# Mutations in a minibinder against a Rieske protein

The starting design is a 68-residue helical minibinder that rests against strands and loops of its target, a Rieske (2Fe-2S) protein from Actinomycetes.

Target sequence: MTTGTPTVQATKRVHVGSEAEFEEGSRKIVEVDGKRVGVFKYRGKYRAYLNVCLHQGGPVCEGKYFPRTTAEVNDGGELIKEGSDFDSAHLVCPWHGWEYDLATGEHVADSSYALKKYTVTIEDGDVYVQQ

Starting design: SLTKRFFRRKREEVAEIVQTLGPRARRRALKAYRKELVDNDDLYFGNPEAFAGYRLLRARILANLRAQ

Here is the predicted structure of the unmutated complex.
Amino acid sequence: MTTGTPTVQATKRVHVGSEAEFEEGSRKIVEVDGKRVGVFKYRGKYRAYLNVCLHQGGPVCEGKYFPRTTAEVNDGGELIKEGSDFDSAHLVCPWHGWEYDLATGEHVADSSYALKKYTVTIEDGDVYVQQ
Amino acid sequence: SLTKRFFRRKREEVAEIVQTLGPRARRRALKAYRKELVDNDDLYFGNPEAFAGYRLLRARILANLRAQ
């Protein structure tokens, strides 16, 4: 009589590349358990997201970055000044232009939409990603 | 251009919301307007000028929500 609790399969960690060769402001697309994942380096920090836009499933991690567009308004709601905040990057899905904060994965206007986040680890100068 | 006129009209609508509604109604109207823009992003994305105008309009709506 054989008995056994099914073993939960460990999440596979994927090697992305060396930290020294990961250029600031670049991204790499890797496959994690059959799913395409974008790994980003921005302002020295790593972020990883599933390459699936919450709008209609577009390849969000293959989109462009843009700096955050800013606006200052007066008490009457009129524009005083417009500009760009280059310290903040927004990832724009190439299909329909849904835009996400790269640091949080959240849609810039409605945080109830958030990209699926993956874990990035650095080990001995190498970058790894896992679910 | 038609794009410039379109976004000028949208700016005027946002200003009217801020200037004529009380705080609770204004916040609800600005949130509804923001959601409508989010739901219709594709109307602006295929044209760089329109997309830039959209992003500024969105930033303006968010700034007005923050100011409440």

Binder helix 1 touches the loop at target G76 and G77. Helix 2 lays D41, D42 and F45 along the stretch from target V92 to W98. Helix 3 meets the strands, where its R55 and R58 form salt bridges with target E99.

All structures and outcomes here are computed, not measured. Each variant is made from, and compared with, the best design so far, called the baseline. Mutations are always in the binder.

## D41->L

Q: What happens with leucine at position 41 in helix 2?

A: D41->L is strongly disfavored by the calculation. The aspartate lies against target W98 and hydrogen-bonds to it. Leucine cannot make that bond, which may matter, but the variant has no reliable placement to inspect.

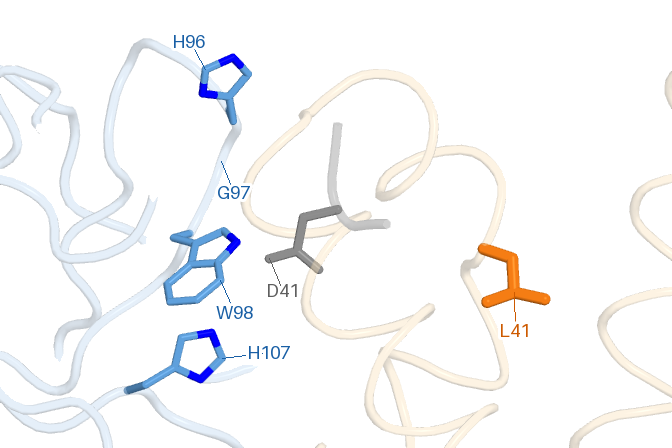
D41->L laid onto the baseline pose near target W98 and H107, with the old side chain gray, the new one orange and target residues blue. Each close-up shows one of several predicted models, with close polar atoms joined by dashes; the text counts only contacts that most of the models share.

## D42->L

Q: How does leucine fare one position along?

A: With D42->L, the modelled interaction gets weaker. The aspartate rests against target H96 in a loop. The leucine variant cannot be positioned with confidence, so contacts do not reveal the cause.

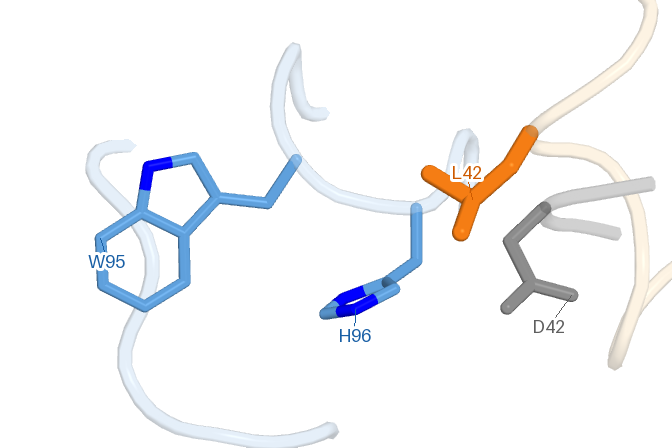
D42->L beside target W95 and H96.

## D42->G

Q: What if position 42 has no side chain?

A: D42->G comes out far ahead in the prediction and becomes the baseline. Where aspartate leaned on target H96, glycine only grazes target H96 and G97, and binder Q19 gains a hydrogen bond to target E78. Together with the leucine result, this suggests the spot has little room for a side chain.

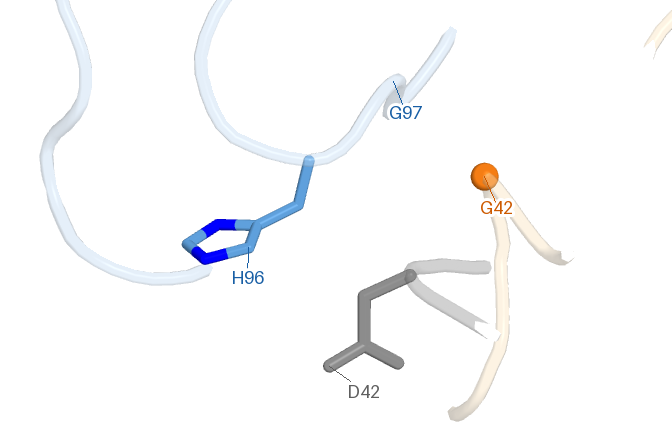
D42->G near target H96 and G97, with the old binder laid onto the new pose.

## F51->N

Q: What does asparagine do at position 51 in helix 3?

A: F51->N makes the modelled interaction much weaker. In the baseline, the phenylalanine sits against target F66 and V92, while the variant finds no dependable pose. A small polar amide is probably a poor cover for this hydrophobic strand surface.

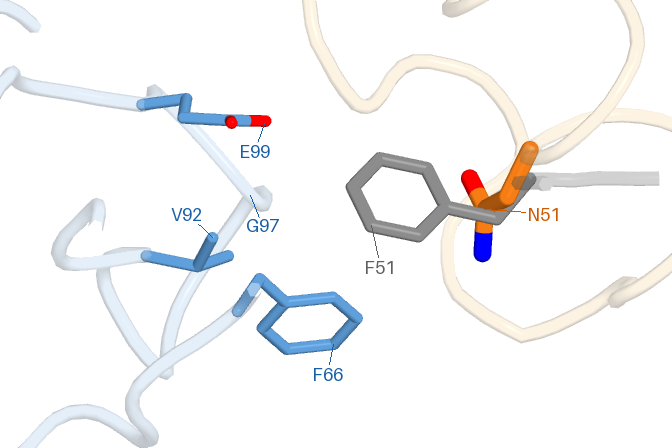
F51->N laid onto the baseline pose near target F66, V92, G97 and E99.

## F45->L

Q: Can leucine stand in for the ring at position 45 in helix 2?

A: F45->L leaves the prediction about level and is not kept. Phenylalanine spans target V92 and P94 through G97, whereas leucine reaches only H96 and G97. A new backbone-to-backbone hydrogen bond between binder G42 and target H96 may offset the smaller footprint.

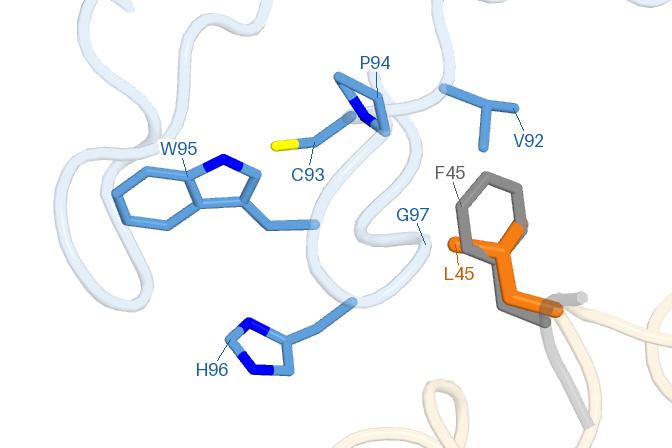
F45->L beside target V92 through G97.

## F45->R

Q: Can arginine stand in for the same ring?

A: F45->R falls far behind in the prediction, with no trustworthy pose. Its charged guanidinium group may be hard to accommodate where the ring covered target V92 and P94 through G97, though no new contacts are available to check this.

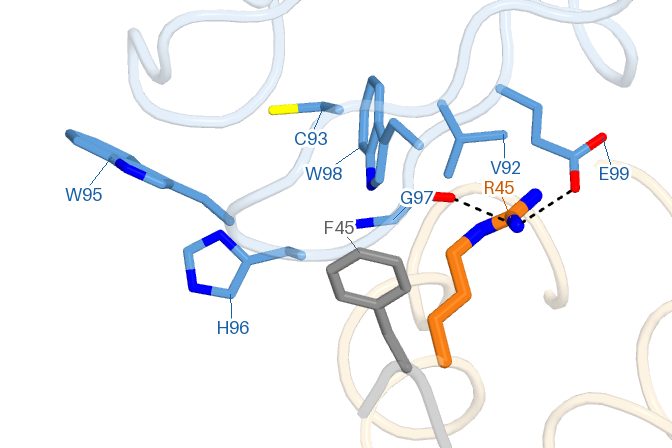
F45->R near target V92, W95, H96 and W98.

## R60->V

Q: What follows from placing valine at position 60 in helix 3?

A: The calculation strongly favors R60->V, which joins D42->G in the baseline. Both side chains touch target L79, but binder R11 and L56 now contact it too, while binder Q19 loses its hydrogen bond to target E78. A compact nonpolar residue plausibly lets the binder close around this loop leucine.

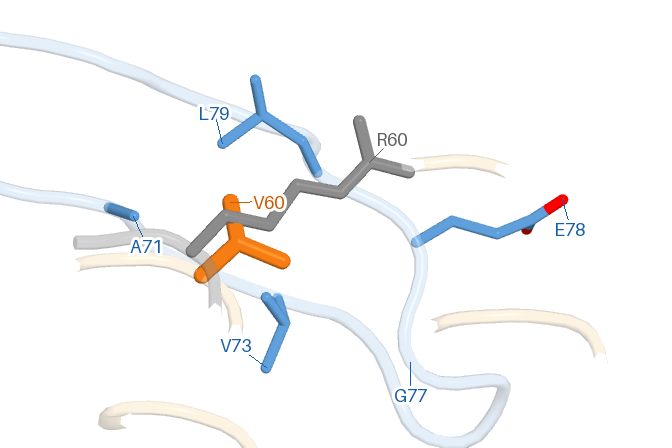
R60->V near target V73, E78 and L79.

## D41->E/F45->Y

Q: How do a longer acid and a hydroxyl-bearing ring fare together?

A: D41->E/F45->Y is neither favored nor disfavored by the calculation, so the baseline stays. Like the baseline's aspartate, glutamate touches target W98 and hydrogen-bonds to target H107. It adds contact with target G97 but approaches the like charge of target E99. Tyrosine keeps the ring's contacts except target W95. Gains and losses may cancel.

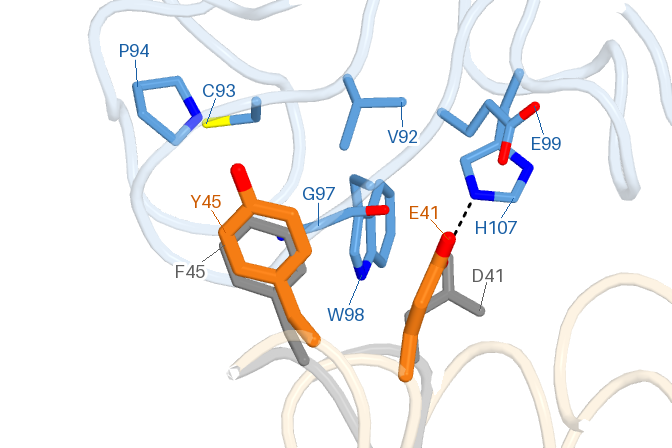
D41->E/F45->Y near target V92, P94, W98, E99 and H107.

## Q19->R

Q: Does a positive charge at position 19 in helix 1 matter?

A: With Q19->R, the modelled interaction is essentially unchanged, and glutamine stays. Arginine still touches target G76 but trades a hydrogen bond to that residue's backbone for a salt bridge with target E78. Binder V38 and D41 gain contacts and R58 loses its contact with target A109, with no clear net effect.

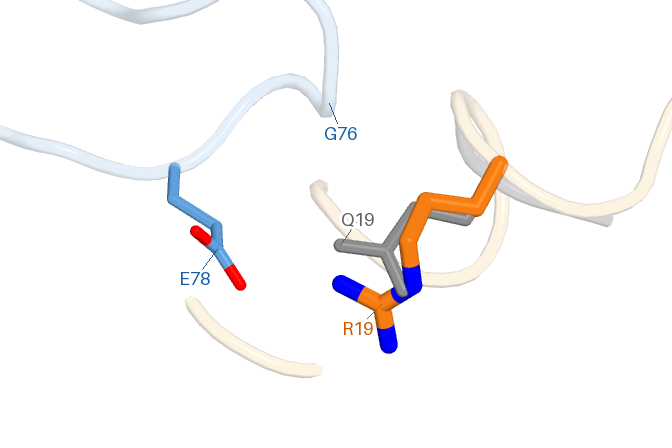
Q19->R beside target G76 and E78.

## F45->K

Q: What does lysine do at position 45?

A: F45->K comes out about even in the prediction and is not kept. Of the ring's partners, lysine retains only target P94, and binder D41 loses its hydrogen bond to target H107. The contacts do not explain this tolerance, but positive charge alone evidently cannot account for the arginine result.

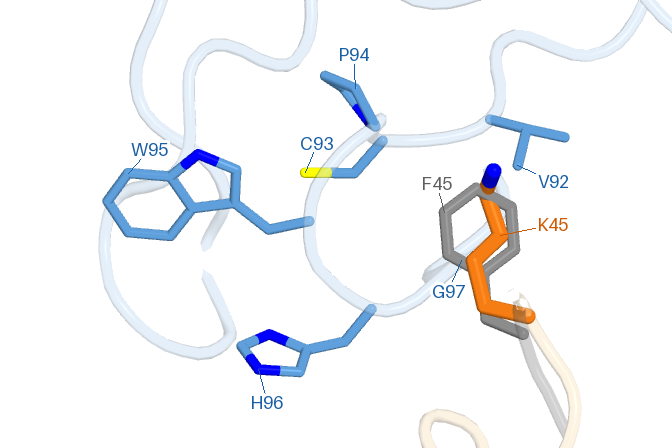
F45->K beside target V92 through G97.

## D41->E/R55->K

Q: What comes of two swaps that each preserve charge?

A: Under D41->E/R55->K, the modelled interaction gets much weaker. In helix 3, R55 lies against target F66 and T69, hydrogen-bonds to target T69 and the P67 backbone, and pairs with target E99. Lysine keeps only the packing against T69, and binder F51 loses target F66. Glutamate retains target W98 and H107 and was tolerated alongside F45->Y, so lysine is the likelier cause, although it is not tested alone.

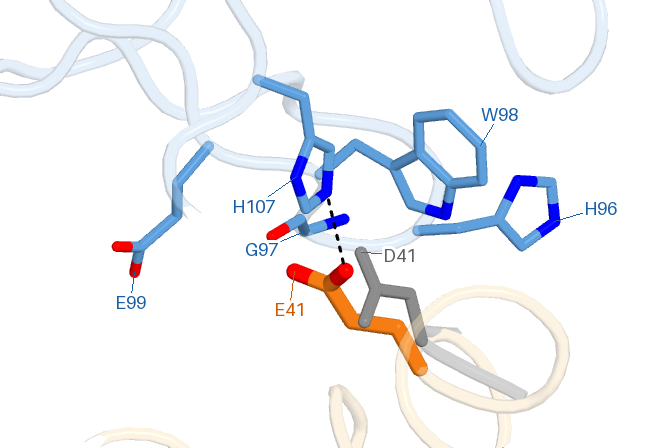
The D41->E mutation near target G97, W98, E99 and H107.

## R55->L

Q: How does a nonpolar side chain fare at position 55?

A: R55->L is heavily disfavored by the calculation, and no convincing bound arrangement emerges. Leucine cannot supply arginine's hydrogen bonds to target P67 and T69 or its salt bridge to target E99, which probably explains the loss.

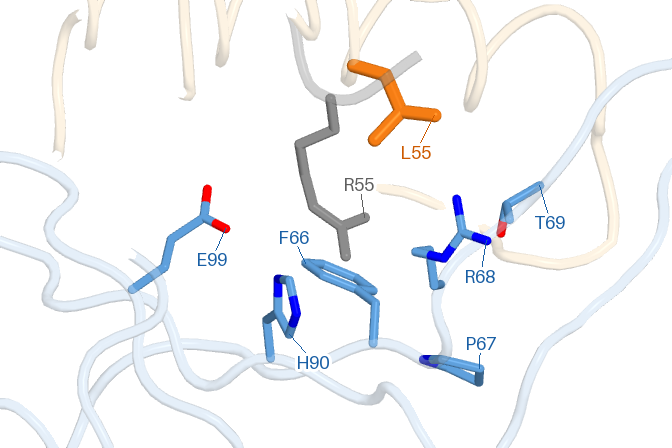
R55->L near target F66, P67, T69 and E99.

## R34->Y/L56->M

Q: What about tyrosine in helix 2 with methionine in helix 3?

A: R34->Y/L56->M roughly ties with the baseline in the prediction and is not kept. Methionine preserves leucine's contacts with target T69, L79 and E82. Tyrosine only brushes target V108 and A109, where arginine rested on A109. Elsewhere, the binder loses contacts with target W98 and H107 and gains others with target T70, E99 and A109, perhaps an even trade.

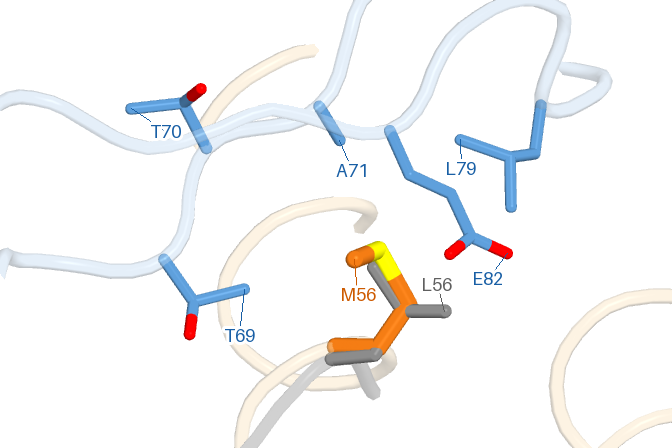
The L56->M mutation near target T69, L79 and E82.

## F45->Y

Q: What does tyrosine at position 45 do alone?

A: F45->Y makes no clear difference to the modelled interaction, so phenylalanine stays. The ring still covers target V92, P94, H96 and G97, losing W95. Since the earlier pair was also level, D41->E appears roughly neutral too.

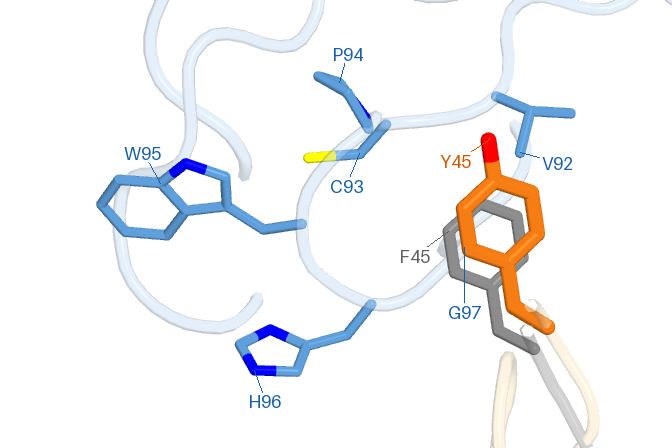
F45->Y beside target V92 through G97.

## T3->I

Q: Does isoleucine near the start of helix 1 change anything?

A: T3->I leaves the prediction about where it was and is not kept. Neither side chain makes lasting contact with the target. The hydrogen bond from binder D41 to target H107 disappears, suggesting that it is dispensable.

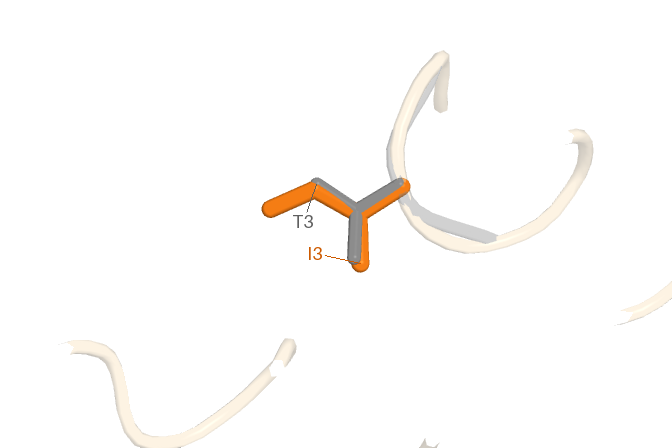
T3->I, with no target residue close enough to draw.

## R34->L/D41->T

Q: What happens when two charged residues in helix 2 become neutral?

A: R34->L/D41->T comes out ahead in the prediction and becomes the baseline. Leucine keeps arginine's contact with target A109. Threonine stays against target W98, adds G97 and gives up the hydrogen bond to H107, while binder A15 loses contact with target E78. Neutral side chains may be cheaper to bury here, but neither mutation can be credited separately.

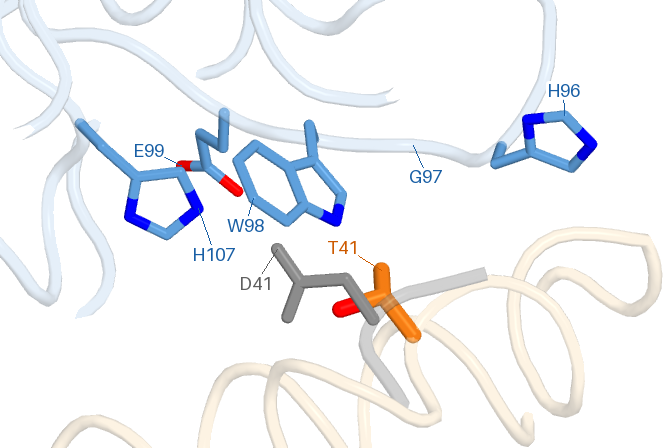
The D41->T mutation near target G97, W98 and H107.

## R55->F

Q: Can an aromatic ring serve at position 55?

A: The calculation strongly disfavors R55->F. Phenylalanine merely rests against target E99, losing the salt bridge and the contacts with target F66, P67 and T69. Other contacts shift, including a new hydrogen bond from binder R58 to target H90, but apparently cannot replace arginine's polar network.

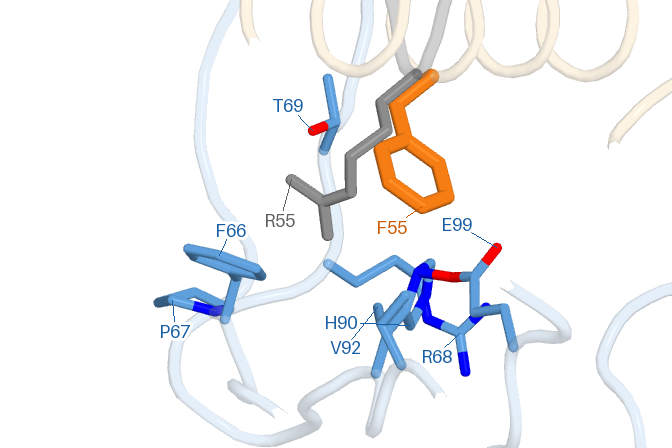
R55->F near target F66, P67, T69, H90 and E99.

## The final design

The best design overall carries R34->L/D41->T/D42->G/R60->V. It comes out far ahead of the start in the prediction, with a confidently modelled interface.

Final sequence: SLTKRFFRRKREEVAEIVQTLGPRARRRALKAYLKELVDNTGLYFGNPEAFAGYRLLRAVILANLRAQ

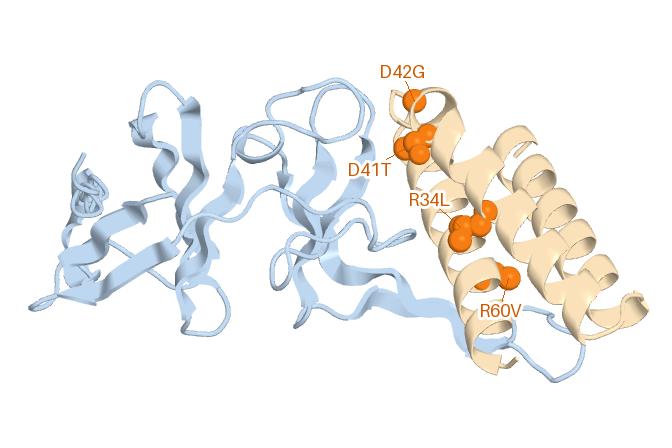
The whole final complex, with the target pale blue, the binder pale orange and side chains that differ from the start as orange spheres.

## What this target wants from a binder

In helix 3, the predictions favor arginine at position 55, linking target P67, T69 and E99, and phenylalanine at 51, covering target F66 and V92. At 60, they prefer compact, nonpolar valine to arginine beside target L79.

In helix 2, they favor glycine at 42 next to target H96, and leucine at 34 paired with threonine at 41. Position 45 is more permissive than its broad footprint suggests, accepting phenylalanine, tyrosine, leucine or lysine.

The predictions argue against replacing binder R55, and against asparagine at 51, arginine at 45, and leucine at 41 or 42.